The target is a TGS domain-containing protein from Gammaproteobacteria.

Target sequence: GRIMELPKGSTAVDFAYAVPTDVGNSCIACRINRRLAPLSEPLQSGSTVEIVSAPGARPNPTWLNFVVTGKARTHIRHALKLQR

Starting nanobody, numbered sequentially along the chain: QVQLVESGGGSVQAGGSLRLSCAASGYTSSIYGMGWFRQAPGKEREGVAALSIRVGMTYYADSVKGRFTVSLDNAKNTVYLQMNSLKPEDTALYYCAASSRRYAIGLDAYIYDYWGQGTQVTVSA

Folding the sequences together gives this model.
């Protein structure tokens, strides 16, 4: 089977954009190990992460300051461009 | 609505290998993640490995990293746990678990909605 890992330093936003349903654009919060956490918090090895999403939400441009994956950056830029 | 059946457990000497299987049936299209947990007598159940079906991302407990590998066969709706270099401390009842949470992954049991009955792994010195 296919194996893929998020890079060291990845955040909940990086994870949200890795999901095929493109939940990143609708991400509004996350829980890390059952607690609400900043979206910018780096994920630790073995952490349990859960994305909180809302219909109609839009990416925050400041996410480009902390995401580490190319997929997250590309999708955030695309979504922001379409808003114009 | 999802049923999980583990198999492949048994007894093996330290240093040996076993491959566990978890066959999923029922409404499996609602499953986004799978995990393996274990519980030794008198201990808390602990997460061993997890797999996000949609992302292909895997997590491992530090105690098994490098020795255990989780994989998926989509055609058979089956998740495998390849266990190599087994140690007596790996002796436990191993459970397969599945999560219907679209946007979650990890080794914490609370995100898992469906559980198998378990398969025993015994590793002798």
């Amino acid at each position: 089977g296919r194996i893929m890992e998020l890079p060291k330093g990845s955040t909940a936003v990086d994870f949200a954009y890795a999901v095929p349903t493109d939940v990143g654009n609708s991400c509004i919060a996350c829980r890390i190990n059952r607690r609400l956490a900043p979206l910018s918090e780096p994920l630790q090895s073995g952490s349990t992460v859960e994305i909180v999403s809302a219909p109609g939400a839009r990416p925050n441009p400041t996410w480009l300051n902390f995401v580490v994956t190319g997929k997250a950056r590309t999708h955030i830029r695309h979504a922001l461009k379409l808003q114009r | 609505q999802v049923q999980l059946v583990e198999s492949g457990g048994g007894s093996v000497q330290a240093g040996g290998s076993l491959r566990l299987s978890c066959a999923a049936s029922g409404y499996t299209s609602s499953i986004y993640g799978m995990g393996w947990f274990r519980q030794a007598p008198g201990k808390e159940r602990e997460g061993v490995a997890a797999l996000s079906i949609r992302v292909g991302m895997t997590y491992y407990a530090d105690s098994v990293k490098g020795r255990f590998t989780v994989s998926l066969d989509n055609a058979k709706n089956t998740v495998y746990l390849q266990m190599n270099s087994l140690k007596p401390e790996d002796t436990a009842l191993y459970y397969c678990a599945a999560s219907s949470r679209r946007y979650a992954i990890g080794l914490d049991a609370y995100i898992y909605d469906y559980w198998g009955q378990g398969t025993q792994v015994t590793v002798s010195a």

All structures and effects described here were computed, so they are plausible predictions that no experiment has confirmed.

## Design 1: V55L/Y103D

In the binder's CDR2, V55 lay against target A18 and V19. In CDR3, Y103 touched target V19, V23 and I51 and made a backbone hydrogen bond with I51. The pair gave a predicted gain and became the working design.

L55 additionally reached target F15, while D103 kept only the backbone bond. Binder R102 now met target P20 and formed a salt bridge with D22. These additions may have outweighed the lost aromatic packing and two lost CDR2 contacts with target I3 and M4.

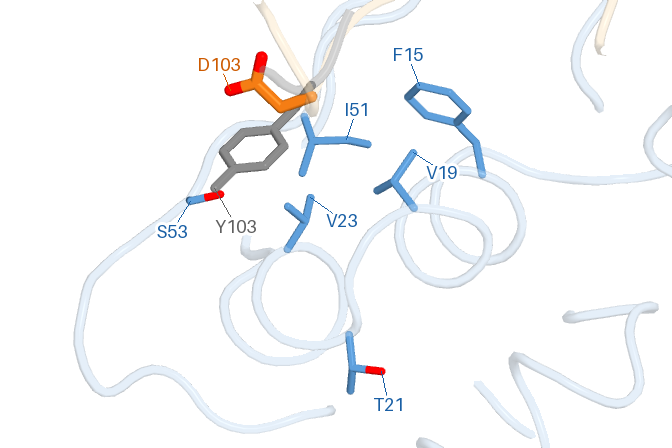
Y103D near target V19, V23 and I51, with the old side chain gray, the new one orange and target residues blue. Here and below, any dashes link polar atoms that lie close in one sampled model; the text goes by what most predictions agree on, which may be fewer bonds.

## Design 2: R102P/A104V

Binder R102 contacted target P20, D22 and V23, and A104 rested on target E50. A large predicted loss followed, and the pair was dropped.

The model could not place this binder reliably. Proline removes the charge that paired with target D22 and restricts the backbone, which may have disturbed CDR3.

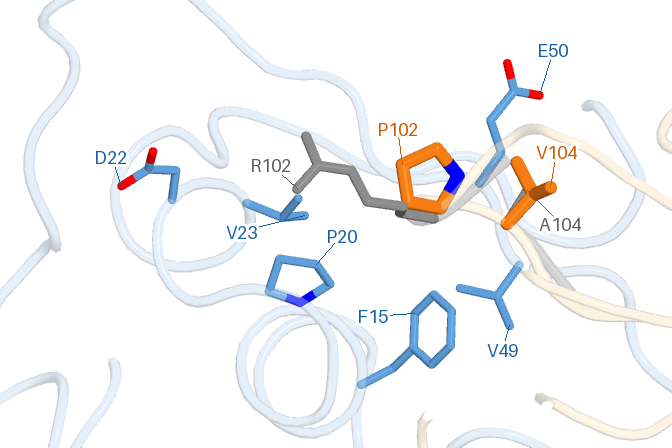
R102P/A104V with target P20, D22, V23 and E50.

## Design 3: R102K/D103Y

Lysine replaced the arginine bridging to target D22, and tyrosine returned at 103, where aspartate bonded to the backbone of target I51. This design was predicted to bind more weakly and was set aside.

Y103 regained contact with target V23, but K102 found no stable partner. Positive charge alone may not suffice here, since lysine is shorter and lacks arginine's broad hydrogen-bonding group.

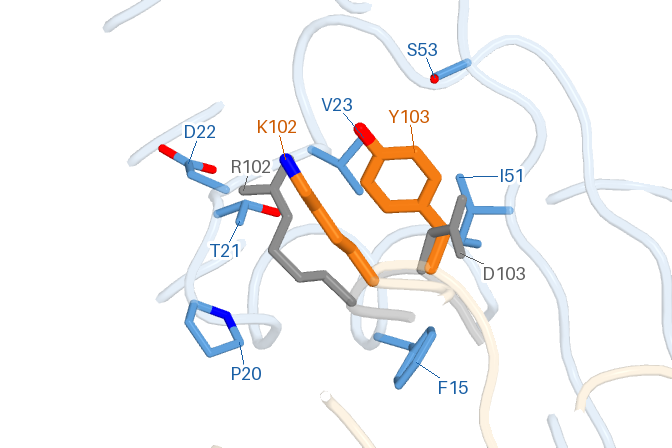
R102K/D103Y beside target D22, V23 and I51.

## Design 4: S52Y/A104V

S52 in CDR2 had no lasting target contact, while A104 touched target E50. The modelled interface improved, making this the working design.

Y52 reached target V19, V104 stayed against E50, and binder D108 and Y110 added contacts with target T48. The larger side chains may have filled spare space, though their contributions cannot be separated. A104V's presence here points to proline as the likelier problem in design 2.

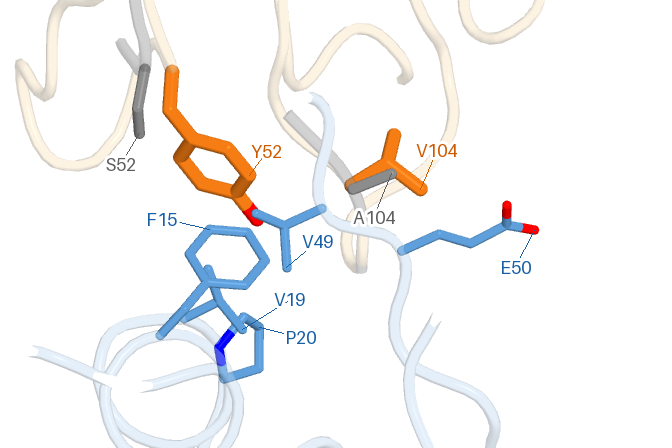
S52Y/A104V near target V19 and E50.

## Design 5: L55I/D103Y

Binder L55 sat against target A18 and V19, and D103 against target I51. Replacing them was expected to reduce affinity, so neither substitution was kept.

I55 touched only A18, and binder R101 lost its salt bridge with target E50. Isoleucine's branch near the backbone may fit less well, although Y103, again touching target V23, could share the blame.

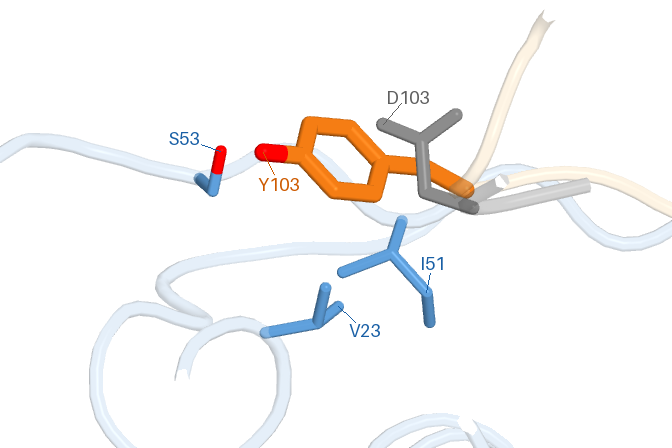
D103Y with target V23, I51 and S53.

## Design 6: Y52L/R102W

Binder Y52 touched target V19, and R102 paired with target D22. The modelled interface deteriorated sharply, leaving design 4 in place.

L52 met target F15 and W102 met V23, while binder L107 lost a hydrogen bond to target T48. New hydrophobic contacts and extra CDR2 hydrogen bonds apparently could not compensate for this and the missing salt bridge.

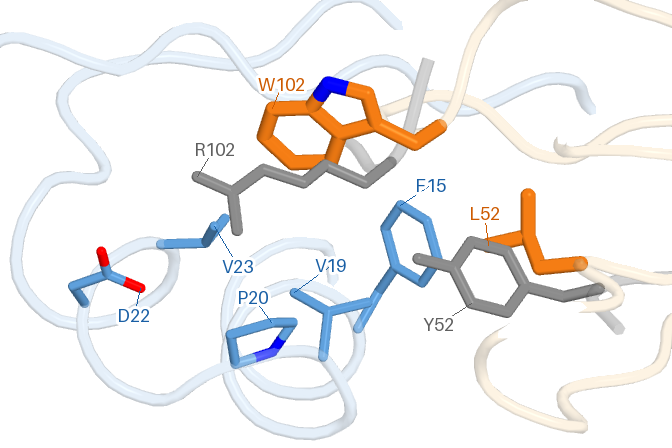
Y52L/R102W among target F15, V19, D22 and V23.

## Design 7: I105P/L107I

In CDR3, I105 lay against target F15 and bonded backbone to backbone with V49. Binder L107 touched target G46 and made a backbone hydrogen bond to T48. Predicted affinity fell steeply, and the pair was discarded.

No dependable binding pose emerged. Proline has no backbone NH to donate, so it may have broken the pairing with the target strand, though L107I was not tested alone.

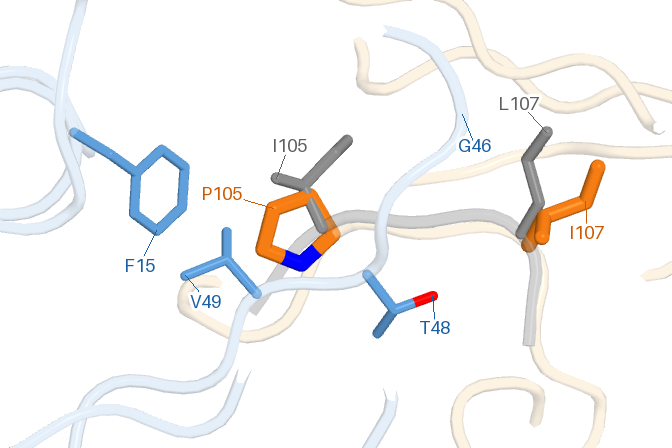
I105P/L107I with target F15, G46, T48 and V49.

## Design 8: Y112F

Y112 in CDR3 made no persistent contact with the target. Removing its hydroxyl was expected to enhance affinity, and this became the working design.

F112 made none either. Binder Y59 gained a hydrogen bond to the backbone of target S47, while Y52, M57 and L107 each lost a contact. These shifts do not explain the gain, which might reflect how the loop is supported.

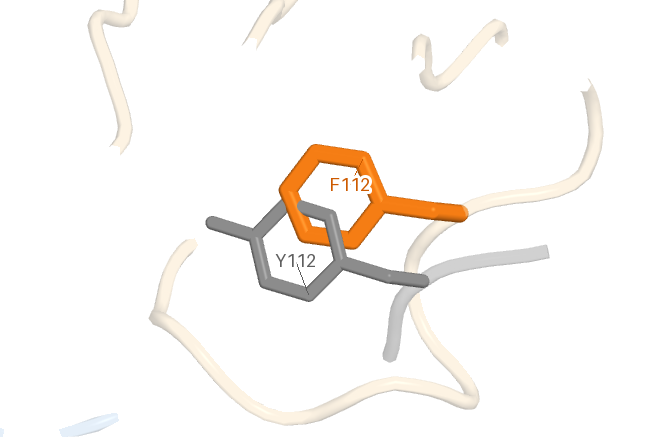
Y112F, with no target residue close enough to draw.

## Design 9: Y59D

Y59 in CDR2 covered target G46 and S47 and hydrogen-bonded to the S47 backbone. This single substitution produced a large predicted loss and was rejected.

D59 bonded to target S45 and the G46 backbone but lost the packing, and binder Y110 lost its bond to target E50. This target loop seems to favor a broad ring over a small, charged group that is costly to strip of water.

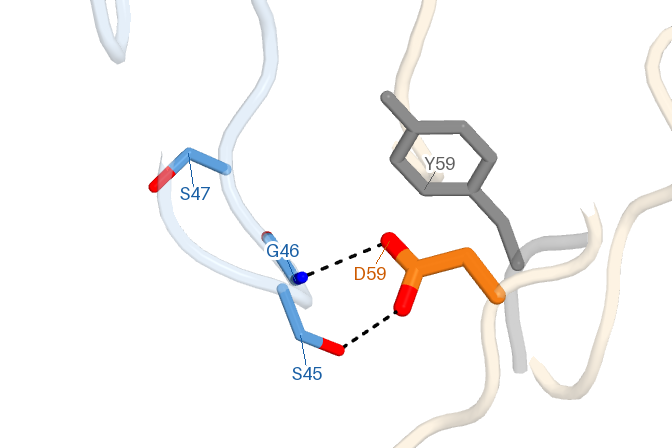
Y59D beside target S45, G46 and S47.

## Design 10: Y32W/R101P

Y32 in CDR1 touched target P20, and R101 in CDR3 formed a salt bridge with target E50. The variant was predicted to bind much more weakly and went no further.

W32 spread across target F15, V19 and P20, and P101 also met P20. However, target E50 lost its bonds to both binder R101 and Y110. That loss, or proline's rigidity, probably outweighed the added packing.

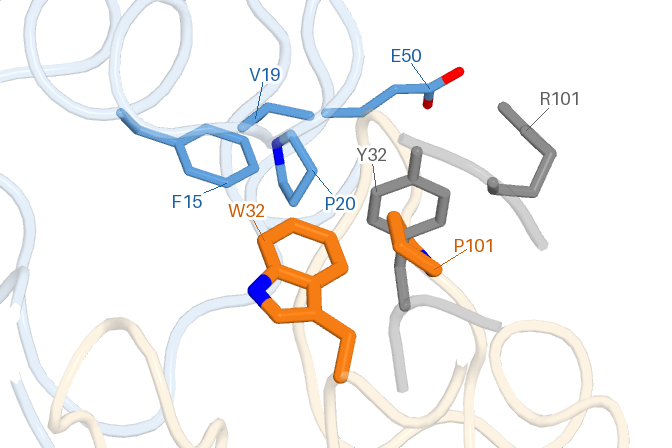
Y32W/R101P with target F15, V19, P20 and E50.

## Design 11: I53T/F112Y

I53 in CDR2 only grazed target I3, and binder F112 had no regular partner on the target. The modelled interface deteriorated greatly, so design 8 remained the working design.

Neither new residue held a target contact, and binder Y59 lost its bond to target S47. Undoing Y112F probably explains part of the loss, and polar threonine may have unsettled CDR2, but the contacts say little.

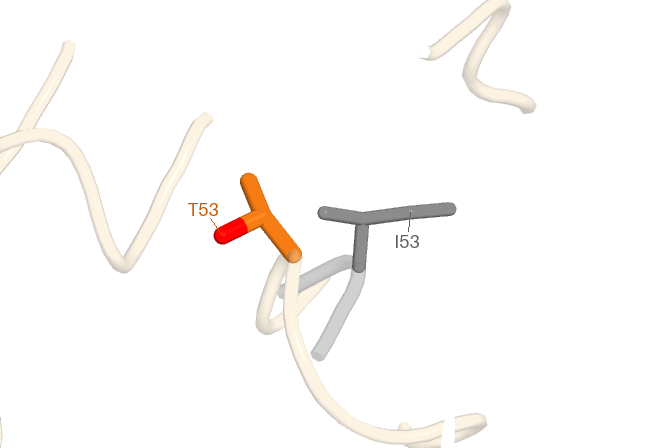
I53T, with no target residue within drawing range.

## Design 12: L55V/D103K

Binder L55 touched target F15 and A18 and made a backbone bond with E5, while D103 made one with target I51. Predicted affinity was essentially unchanged, and the pair was not adopted.

V55 shifted to target L6 while retaining F15. K103 kept the backbone bond and added target V23 and S53, perhaps offsetting the loss of binder R101 and Y110's bonds to target E50. Position 103 thus appears not to require a negative charge.

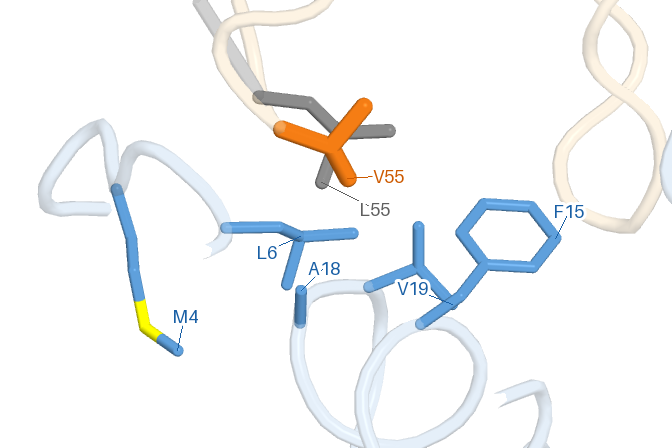
L55V near target L6, F15 and A18.

## Design 13: I105F

Binder I105 rested against target F15, with its backbone bonded to V49. Phenylalanine was expected to reduce affinity greatly and was not retained.

F105 preserved both contacts, but binder R101 and Y110 lost their bonds to target E50. The bulkier ring may have displaced CDR3, suggesting that shape matters here as well as hydrophobicity.

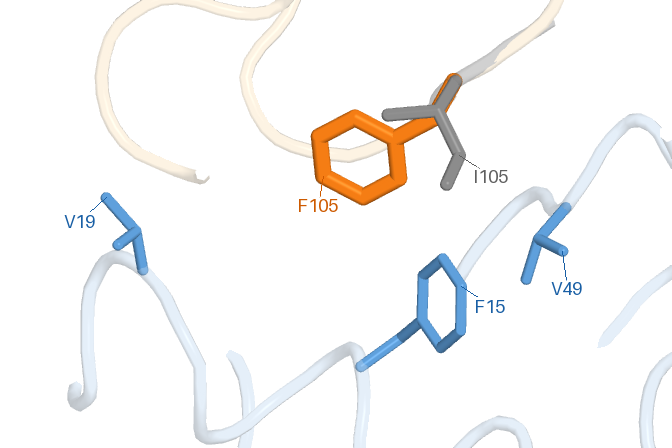
I105F against target F15, V19 and V49.

## Design 14: G56R/I105P

G56 in CDR2 brushed target I3, M4 and E5, while binder I105 engaged target F15 and V49. The result was a large predicted loss, and the working design stood.

As in design 7, the model found no convincing pose, making the shared I105P the main suspect. Arginine could also have crowded the space around glycine.

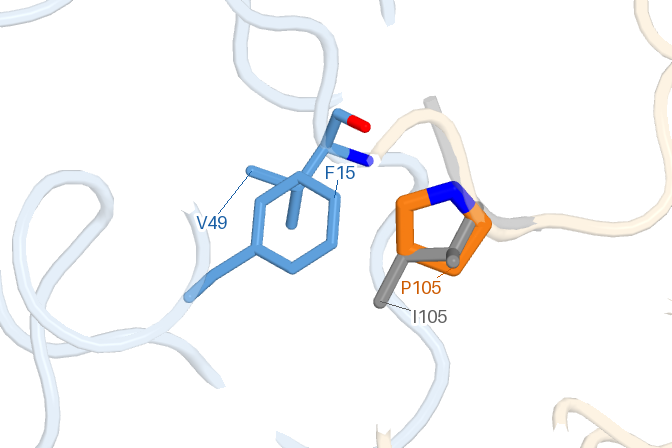
I105P with target F15 and V49, the variant overlaid on the earlier design's pose.

## Design 15: R102P/D103F

Binder R102 touched target P20 and bridged to D22, and D103 bonded to the backbone of target I51. With both replaced, the binder was predicted to bind more weakly and was set aside.

P102 made only glancing contacts. F103 kept the backbone bond and reached target V23, but this again seemed a poor exchange for the salt bridge.

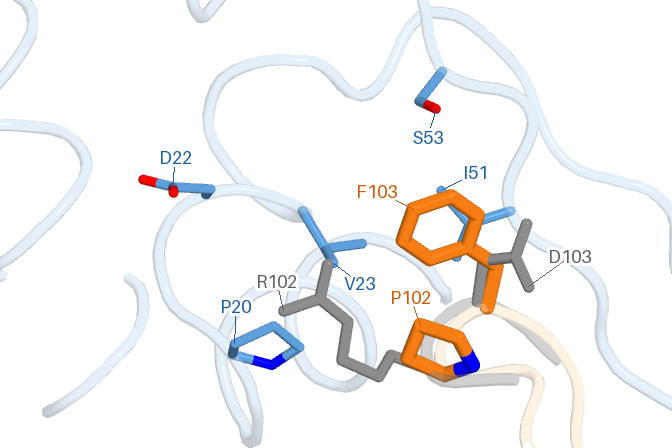
R102P/D103F near target P20, D22, V23 and I51.

## Design 16: V104R/D108E

In CDR3, V104 lay against target E50 and D108 hydrogen-bonded to target T48. The modelled interface deteriorated, and neither substitution was carried forward.

R104 formed a salt bridge with E50, but binder R101 lost its own, suggesting competition for one partner. E108 bridged to target R34 while giving up the T48 hydrogen bond. The new charge pairs may simply have displaced useful interactions.

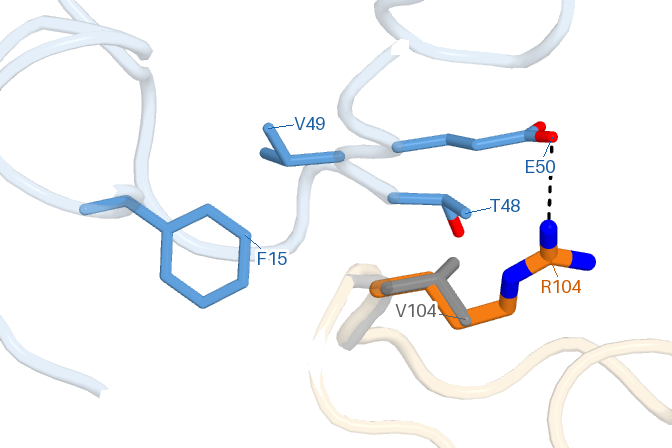
V104R beside target T48, V49 and E50.

## What the predictions favor

Design 8, carrying S52Y/V55L/Y103D/A104V/Y112F, was the best overall. It was predicted to bind far more tightly than the starting nanobody, with moderate confidence in its modelled interface.

Final sequence: QVQLVESGGGSVQAGGSLRLSCAASGYTSSIYGMGWFRQAPGKEREGVAALYIRLGMTYYADSVKGRFTVSLDNAKNTVYLQMNSLKPEDTALYYCAASSRRDVIGLDAYIFDYWGQGTQVTVSA

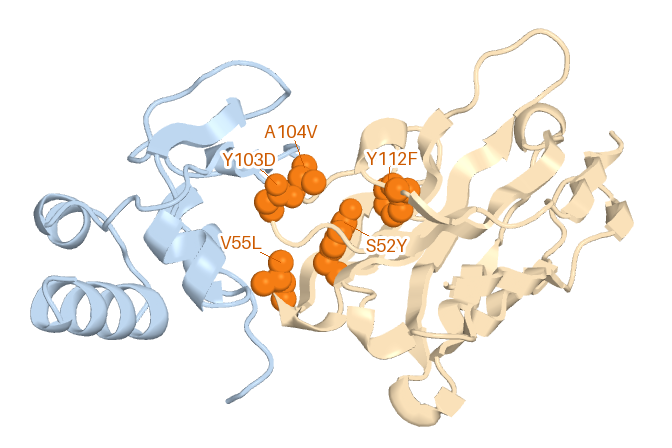
The final complex, with the target pale blue, the binder pale orange and side chains that differ from the start as orange spheres.

The predictions favor a CDR3 whose backbone pairs with target V49 and I51 through binder positions 105 and 103, with isoleucine at 105 against target F15. They favor arginines at 101 and 102 for target E50 and D22, supported by hydrogen bonds from binder Y110 to E50 and D108 to T48. In CDR2, they favor an aliphatic residue such as leucine at 55 near target F15 and A18, and tyrosine at 59 over target G46 and S47. Away from the contacts, phenylalanine is preferred to tyrosine at binder position 112.

The clearest substitutions to avoid are Y59D and I105F, each tested alone. Evidence from paired substitutions also weighs against proline at 101, 102 or 105, an aromatic residue at 103, and giving up the salt bridge to target D22 for more hydrophobic contact.